User: The target is serine/threonine protein phosphatase 1 from the Rhizobium/Agrobacterium group.

Target sequence: MSDSLARSREGSKAGRQPRPRVSMDIAEIPTYAIGDVHGRLDLLQKAEEAIVRDAEHLPGTKLIVMLGDYVDRGPQSAHVLSHLMDPAPEGFERICLAGNHEIVMLDYIDGWASYDDWMTMGAAELLRSYGLDPDHLPLVFRSGAQLDAFIRQSLPHTHIDFIRAMPIMLDTPDVVFVHAGIDPRVTLEEQADDDLAFIRQRFLESPLPLPKLIVHGHTPSDQPDVQPMRLNLDTRAFRSGKLSVARFWQGQVHLFST

Starting nanobody, numbered sequentially along the chain: QVQLVESGGGLVQAGGSLRLSCAASGRTFSLSSMGWFRQAQGKEREFVATIFLSFDSTYYTNSVKGRFTISRDDATNTVYLQMNSLKPEDTAIYYCAADRRGIYPFPISASLVDYWGQGTQVTVSS

The predicted pose of the binder on its target:
């Protein structure tokens, strides 16, 4: 996509409602970030169990930061969303950041993305998790508009509202949590929601200094990618079985996985 | 169940102040957040402010930042909204809201609220 077309599409209907940006100080809050889940409820639950064990002797209420991409590809997208809408484990609170897969799902629902474009995201498995058959549904309807209307009606309104309400970024004095990364050429205040959820090489390959540690997912790697000023927790869990977790406490980062 | 009872609404001149209270009772230990929404005549219910009970973190809609302050008294399970520098556009029914899910901070959707109060009227005259 050319730069002009990308900015136009990024600023169009998908970006018209700015997402919340959260600011907190986590110096006194043991904090755990979890990478891209992609429908792997089994791995999410295992990661939560490991987090509860790791936090057993840590003080106060703890925080879980979900880095986005809860849906598509893996088998249990619907159950992952329902699980994240349930209370966090006892002694924890949870913040769920929007990933690009959540944003594209809304683009489809709102009429800005076609069914076929959405299916390139691995949304067939999302539909199956809601009891819909992506192989046969397109054959039942006379038009794409009828198909889209049926799918919209079939998705729980509370799941859609949950996704619409997700913040795009958690900003703290020393760390930023975000799905994709940031554009290093602009300030944190000037970041576009589209970059925060979709950026790749302009962030990953930039020689420019980053303002603080950026904890992200989105662009998968075989192991957590640990760099001086960025930490990538997307270890392609839906295929690898490795859902990566980072704990932030007392100035230290501790990595573990399922 | 959780019951929420608001008080403190009324009539005030522009530039004035009011303090709203919301007393929570019942199974309040299960709550993750409490906050306020408002509904002006002819408009949809909109988010105003919330407090995240585990951390005492607060979040405000942009139009009230710097003028409104949300706080709590955990001894009495009561949340307050101190409203200063009131404007005619702040006129609305104010609803206490509570949530068990810990889906903070996106109080922008009323559909995610678990419990509502009955509302208290705030009228700001010019």
């Amino acid at each position: 996509m050319s730069d002009s077309l990308a900015r136009s599409r990024e600023g169009s209907k998908a970006g018209r409602q700015p997402r919340p940006r959260v600011s907190m100080d986590i110096a006194e809050i043991p904090t755990y970030a979890i990478g891209d889940v992609h429908g792997r409820l089994d791995l999410l639950q295992k990661a939560e169990e490991a987090i509860v064990r790791d936090a057993e002797h840590l003080p106060g209420t703890k925080l879980i930061v979900m880095l986005g991409d809860y849906v598509d590809r893996g088998p249990q997208s619907a159950h992952v969303l329902s699980h994240l809408m349930d209370p966090a484990p006892e002694g924890f609170e949870r913040i769920c950041l929007a990933g690009n897969h959540e944003i594209v799902m809304l683009d489809y629902i709102d009429g800005w993305a076609s069914y076929d474009d959405w299916m390139t995201m691995g949304a067939a498995e999302l539909l199956r998790s809601y009891g819909l058959d992506p192989d046969h549904l397109p054959l039942v309807f006379r038009s794409g508009a009828q198909l889209d209307a049926f799918i919209r009606q079939s998705l729980p309104h509370t799941h859609i509202d949950f996704i619409r309400a997700m913040p795009i970024m958690l900003d703290t004095p020393d760390v930023v949590f975000v799905h994709a990364g940031i554009d290093p050429r602009v300030t944190l205040e000037e970041q576009a929601d589209d970059d925060l959820a979709f950026i790749r090489q302009r962030f990953l390959e930039s020689p420019l200094p980053l303002p603080k540690l950026i904890v992200h997912g989105h662009t998968p790697s075989d192991q957590p990618d640990v760099q001086p000023m960025r930490l990538n927790l997307d270890t392609r869990a839906f295929r690898s079985g490795k859902l990566s977790v980072a704990r932030f406490w007392q100035g230290q980062v501790h990595l573990f996985s399922t | 169940q959780v019951q929420l009872v608001e008080s403190g609404g009324g009539l005030v001149q522009a530039g004035g102040s009011l303090r709203l209270s919301c007393a929570a009772s019942g199974r309040t230990f299960s709550l993750s957040s409490m906050g306020w929404f408002r509904q002006a005549q002819g408009k949809e219910r909109e988010f105003v402010a919330t407090i995240f009970l585990s951390f005492d973190s607060t979040y405000y809609t942009n139009s009230v930042k710097g003028r409104f302050t949300i706080s709590r008294d955990d001894a009495t399970n009561t949340v307050y909204l101190q409203m200063n520098s009131l404007k005619p556009e702040d006129t609305a029914i104010y609803y206490c809201a509570a949530d068990r899910r810990g889906i903070y901070p996106f109080p922008i959707s009323a559909s995610l609220v678990d419990y509502w109060g009955q509302g208290t009227q705030v009228t700001v005259s010019s």

Model: All structures and binding outcomes here are computed predictions, with nothing measured in an assay.

User: What happens with aspartate in place of Ser54 and valine in place of Ile103 in the binder?

Model: This variant scores below the starting design. Ser54, in CDR2, hydrogen-bonds to the target's Glu93, so aspartate may bring like charges together. Valine shortens a CDR3 side chain that rests on the target's Met85 and Phe162. The variant has no reliable pose, so its new contacts are unknown.

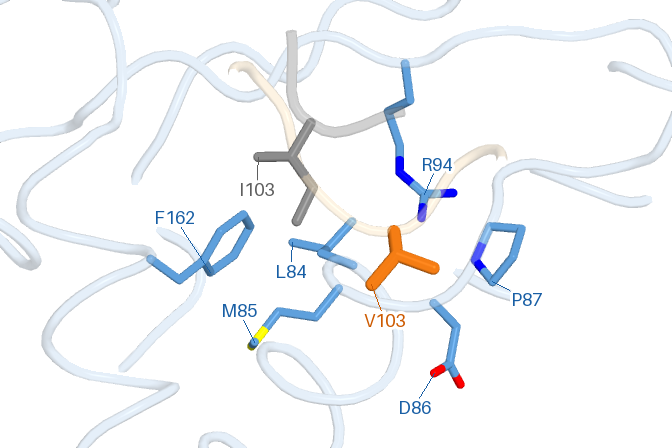
Valine at 103 near target Met85 and Phe162, overlaid on the earlier pose, with old side chains gray, new ones orange and target residues blue. The close-ups each come from a single predicted structure, whose polar contacts are dashed; a bond that most other predictions lack is treated as absent in the text.

User: And tyrosine in place of Ser54, aspartate in place of Phe55, leucine in place of Ser111 and isoleucine in place of Leu112?

Model: It scores below the start, with its placement uncertain. Phe55 lies against the target's Met24, Ile29, Thr61, Leu63 and Glu93, a largely nonpolar patch that probably suits aspartate poorly. Leucine also cannot keep Ser111's hydrogen bond to the target's Asp161.

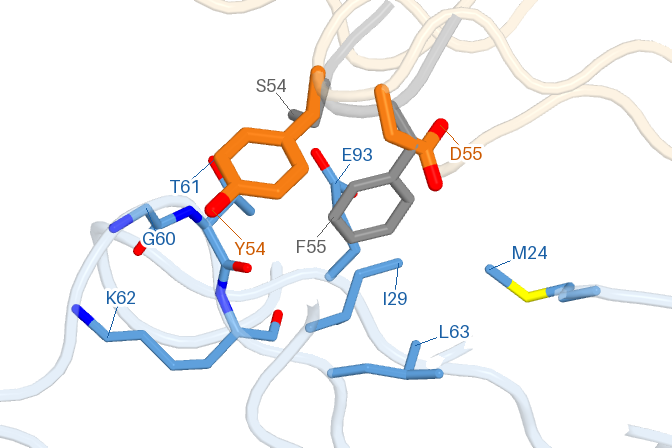
Asp55 and Tyr54 on the earlier pose, near target Met24, Leu63 and Glu93.

User: What about tyrosine in place of Phe55 and leucine in place of Ile108?

Model: Conservative as they are, the pair scores below the start and gives no dependable pose. Tyrosine's hydroxyl may be awkward in Phe55's nonpolar patch, or leucine may fit differently where Ile108 meets the target's Ala165.

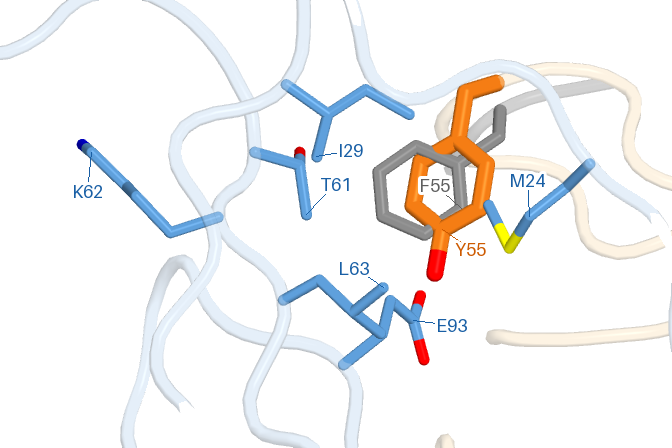
Tyr55 with target Met24, Ile29 and Leu63.

User: Glutamate in place of Ser54, with glutamine in place of Ile103?

Model: The starting design scores above this one, whose position is unresolved. Glutamate could repel the target's Glu93, while glutamine puts a long polar group where isoleucine meets the target's Met85 and Phe162.

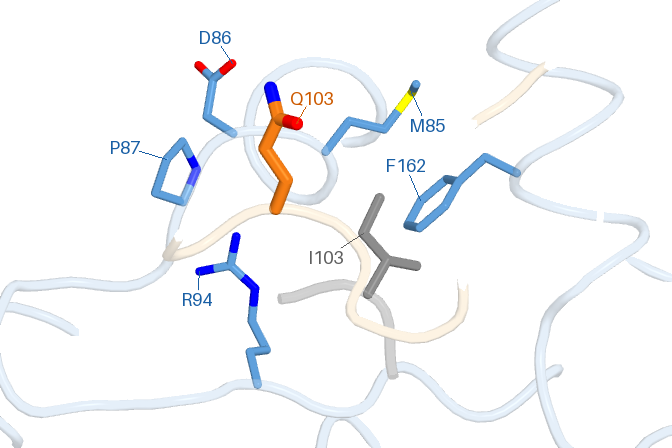
Gln103 on the earlier pose, near target Met85 and Phe162.

User: How about phenylalanine in place of Gly102, lysine in place of Tyr104, tyrosine in place of Phe106 and tryptophan in place of Leu112?

Model: This CDR3 variant scores below the start. Gly102 and Tyr104 only graze the target near Arg94, whereas Phe106 and Leu112 both lean on its Phe162. Larger side chains could crowd the loop, but no trustworthy pose confirms that.

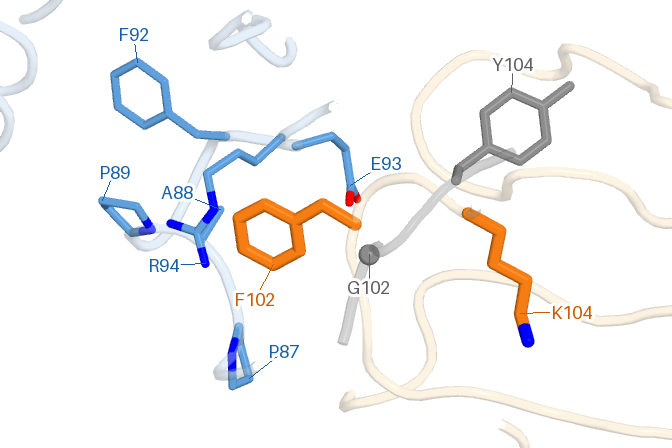
Lys104 and Phe102 on the earlier pose, near target Glu93 and Arg94.

User: Tyrosine in place of Phe52, aspartate in place of Ser54, lysine in place of Tyr59 and leucine in place of Ile103?

Model: Together they score below the start and leave the pose in doubt. Phe52 has no consistent contact, and Tyr59 just brushes the target's Pro20. Likelier causes are the acid beside the target's Glu93 or the reshaped side chain at binder position 103.

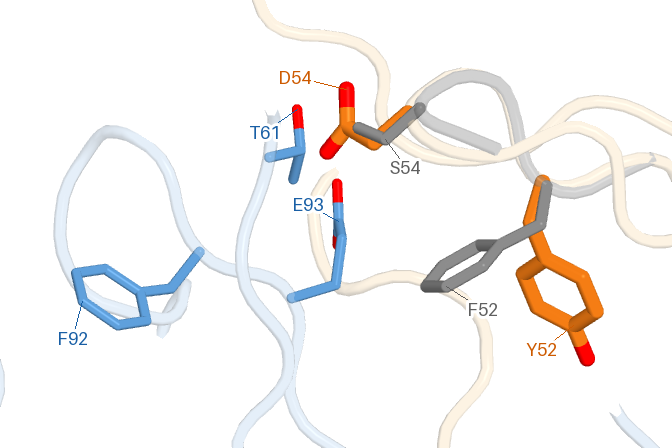
Asp54 and Tyr52 on the earlier pose, near target Thr61 and Glu93.

User: What of aspartate in place of Ser54, methionine in place of Phe55, isoleucine in place of Tyr59 and glycine in place of Arg101?

Model: The result scores below the start, with no settled pose. Methionine is nonpolar but lacks Phe55's flat ring, and glycine removes the side chain resting on the target's Met85. Asp54 is present too, so the cause cannot be isolated.

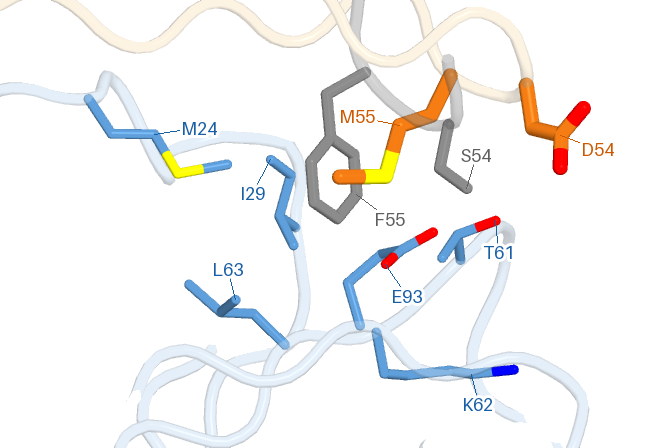
Met55 and Asp54 with target Ile29, Leu63 and Glu93.

User: Tyrosine in place of Ser32, and tyrosine in place of Arg101?

Model: That scores below the start. Ser32, in CDR1, hydrogen-bonds to the target's Glu93, and tyrosine would hold its hydroxyl much farther out. A rigid ring may also follow the target's Met85 less easily than flexible Arg101, though the new arrangement is unclear.

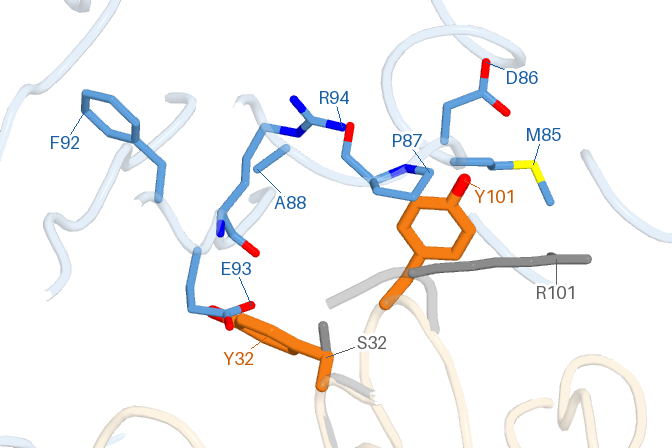
Tyr101 and Tyr32 on the earlier pose, near target Met85 and Glu93.

User: Consider phenylalanine in place of Tyr59, histidine in place of Pro105, asparagine in place of Phe106 and histidine in place of Leu112.

Model: The start scores above it, and the variant cannot be placed reliably. Pro105 contacts the target's Val22 and Pro167, while Phe106 and Leu112 cover its Phe162. Making all of them more polar probably suits this oily surface poorly.

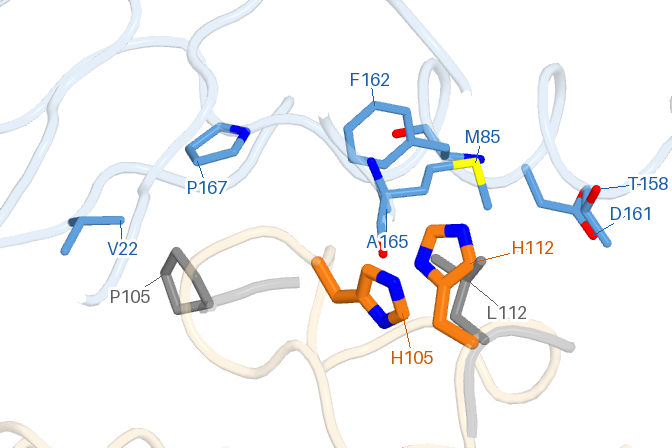
His105 and His112 on the earlier pose, near target Val22, Phe162 and Pro167.

User: Lysine in place of Phe52, tyrosine in place of Arg101, valine in place of Phe106 and tryptophan in place of Ile108?

Model: This combination scores below the start, without a clear pose. Valine offers the target's Phe162 and Ala165 less surface than Phe106 does, and tryptophan may be too bulky where Ile108 meets that same alanine.

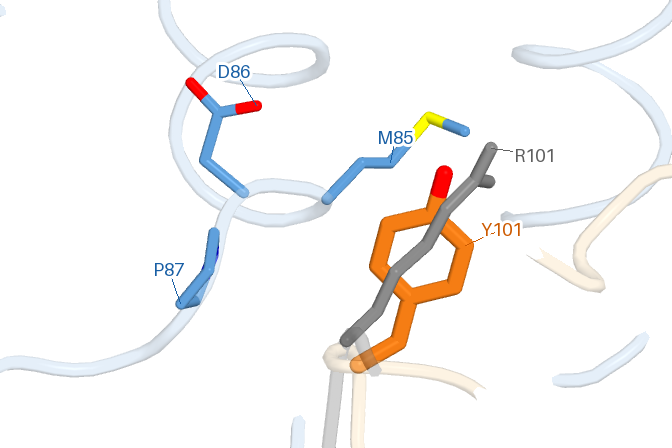
Tyr101 with target Met85, Asp86 and Pro87.

User: What about tyrosine in place of Ser32 and valine in place of Ile108?

Model: The variant scores below the start. Tyrosine may disrupt Ser32's hydrogen bond to the target's Glu93, and valine may fall short of the target's Ala165. The pose is too uncertain to tell.

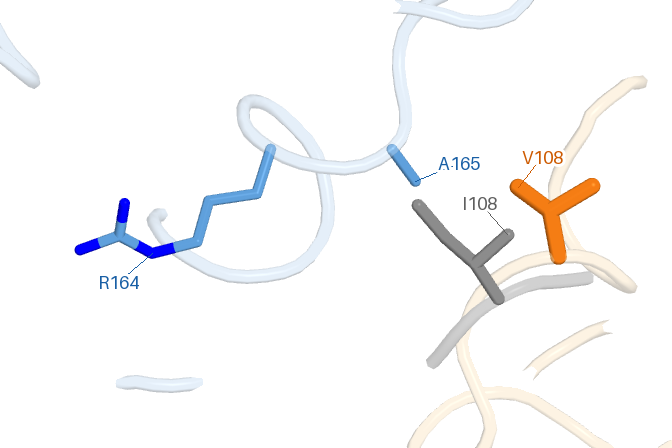
Val108 with target Arg164 and Ala165.

User: Glycine in place of Ser32, tyrosine in place of Phe52, tyrosine in place of Phe55 and lysine in place of Ile108?

Model: These score below the start, which remains the best design so far. No firm pose emerges, but glycine lacks the hydroxyl that bonds to the target's Glu93, and Tyr55 and Lys108 add polarity at largely nonpolar contacts.

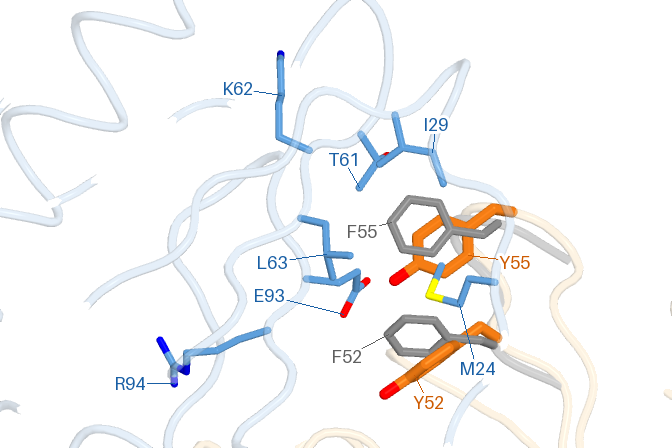
Tyr55 and Tyr52 on the earlier pose, near target Leu63 and Glu93.

User: Arginine in place of Leu53, with leucine in place of Ser57?

Model: This variant scores above the start and becomes the best design so far. Ser57 only skims the target's Met24, whereas Leu57 settles against its Val22, a plausible hydrophobic gain. Neither leucine nor arginine at binder position 53 makes a consistent contact here. Both CDR2 mutations carry forward, their separate effects unknown.

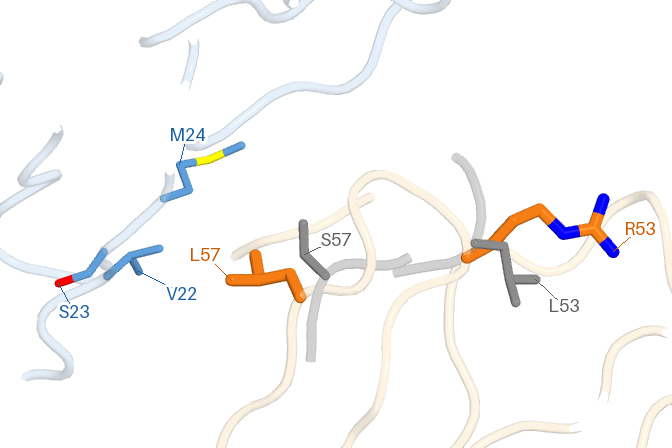
Leu57 and Arg53 with target Val22, Ser23 and Met24.

User: On that design, what about threonine in place of Ile103 and leucine in place of Pro105?

Model: It scores level with the best design so far, so neither mutation is kept. In that design, Ile103 lies against the target's Glu93 and Ile95, and Pro105 against its Phe162. Thr103 instead hydrogen-bonds to the backbone of target Met85 and touches Asp86, while Leu105 meets target Ile95. Binder Phe106 gains target Pro167, but binder Ile108 loses target Ala165, so the changes may cancel.

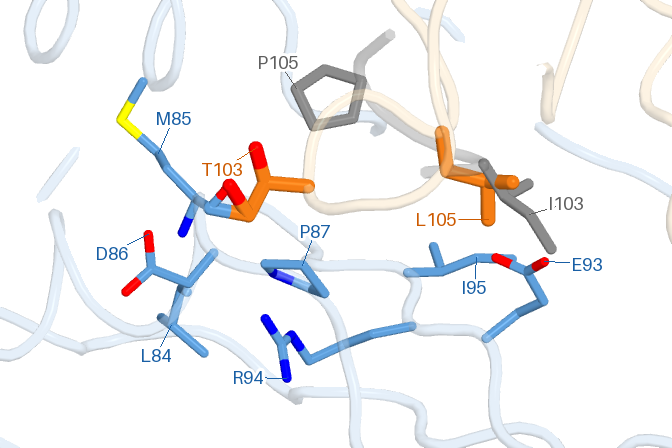
Thr103 and Leu105 with target Met85, Asp86 and Ile95, the old binder overlaid on the new pose.

User: Threonine in place of Ser32 and arginine in place of Phe55?

Model: The pair scores far below the best design so far and has no credible pose. Ser32 now only grazes the target's Glu93, so the likelier cause is a charged side chain where Phe55 covers the target's Met24, Ile29 and Leu63.

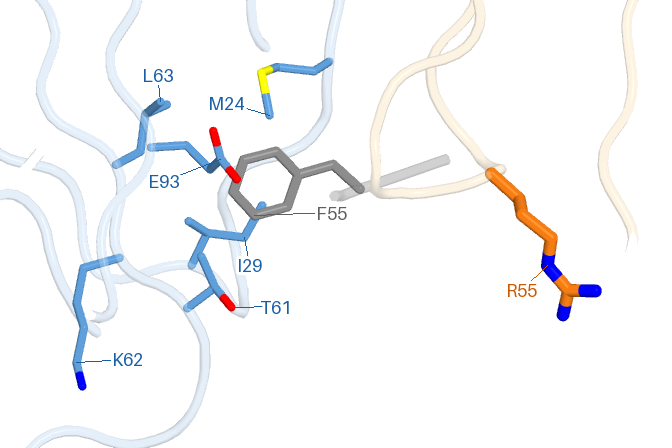
Arg55 on the earlier pose, near target Met24, Ile29 and Leu63.

User: How about threonine in place of Ile103, leucine in place of Pro105, proline in place of Ser109 and glutamate in place of Ala110?

Model: This scores far above the best design so far and replaces it, carrying all four mutations forward. Binder position 103 moves from the target's Glu93 and Ile95 to its Met85 and Phe162. Leu105 keeps proline's contact with target Phe162 and adds Ala165. Pro109 rests on the target's Asp161 and Ala165, where serine only brushed Asp161. Glu110, like alanine, has no lasting contact.

Elsewhere, the binder's Arg53 forms a salt bridge with target Glu93, its Tyr104 meets that same glutamate, and its Phe106 reaches target Pro20, though its Ile108 leaves target Ala165. Thr103 and Leu105 alone made no difference, so the gain appears to need Pro109, Glu110 or both. Proline may stiffen CDR3 into a better-fitting shape.

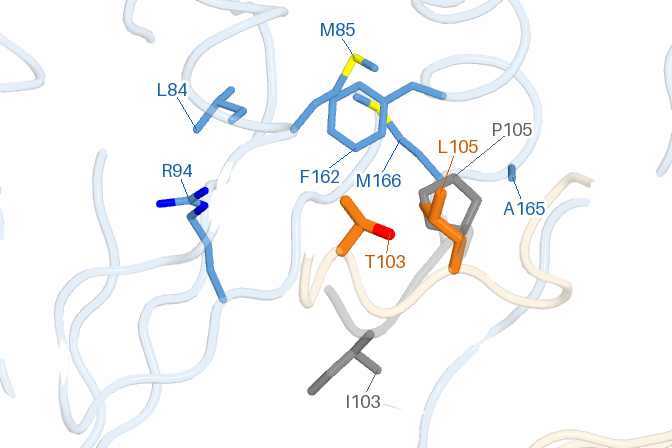
Thr103 and Leu105 with target Met85, Phe162 and Ala165, the old binder overlaid on the new pose.

User: And glutamine in place of Arg53, glycine in place of Ser54, leucine in place of Phe55 and alanine in place of Pro109?

Model: It scores far below the best design so far and is dropped. Gln53 loses the salt bridge to the target's Glu93, and Gly54 loses the hydrogen bond to it. Leu55 no longer reaches target Leu63, nor Ala109 target Ala165. New contacts, including backbone hydrogen bonds from the binder's Arg101 and Gly102 to the target's Ala88 and Arg94 respectively, apparently cannot compensate.

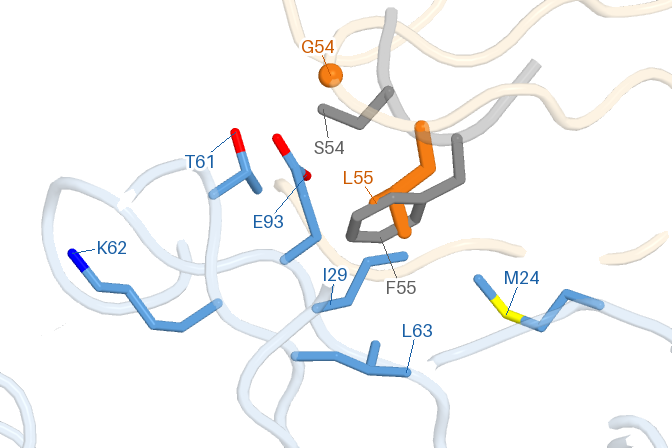
Leu55 and Gly54 with target Thr61, Leu63 and Glu93.

User: Which design is best overall?

Model: The one with Arg53, Leu57, Thr103, Leu105, Pro109 and Glu110. It scores far above the start, and its interface is confidently predicted.

Final sequence: QVQLVESGGGLVQAGGSLRLSCAASGRTFSLSSMGWFRQAQGKEREFVATIFRSFDLTYYTNSVKGRFTISRDDATNTVYLQMNSLKPEDTAIYYCAADRRGTYLFPIPESLVDYWGQGTQVTVSS

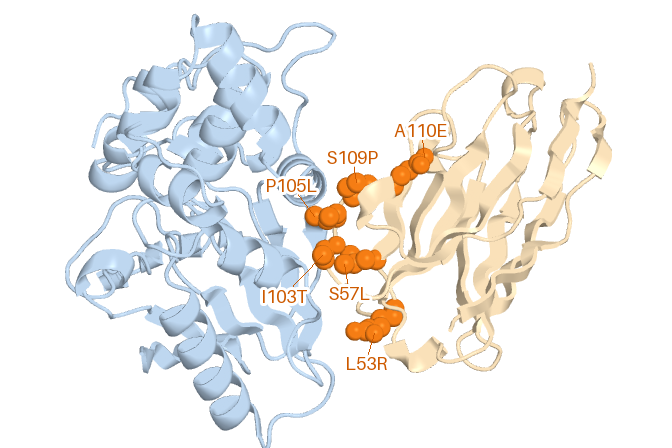
The final complex, target pale blue and binder pale orange, with side chains that differ from the start as orange spheres.

User: What does this target want from a binder?

Model: In CDR2, the predictions favor phenylalanine at 55 against the target's Met24, Ile29 and Leu63. Next to it, a positive charge at 53 and a small hydroxyl at 54 engage the target's Glu93.

In CDR3, they favor compact or nonpolar side chains, Thr103, Leu105, Pro109 and Leu112, over the target's Met85, Phe162 and Ala165. The binder's aromatic Tyr104 covers target Glu93 and Ile95, and its Phe106 covers target Pro20, Val22 and Pro167. Polar groups add hydrogen bonds, from binder Arg101 to the target's Met85 backbone and from binder Ser111 to target Asp161.

The predictions disfavor acids at binder position 54, replacing Phe55, and adding several polar side chains together along CDR3's nonpolar face. Every variant changes several residues, so these preferences are inferred from combinations.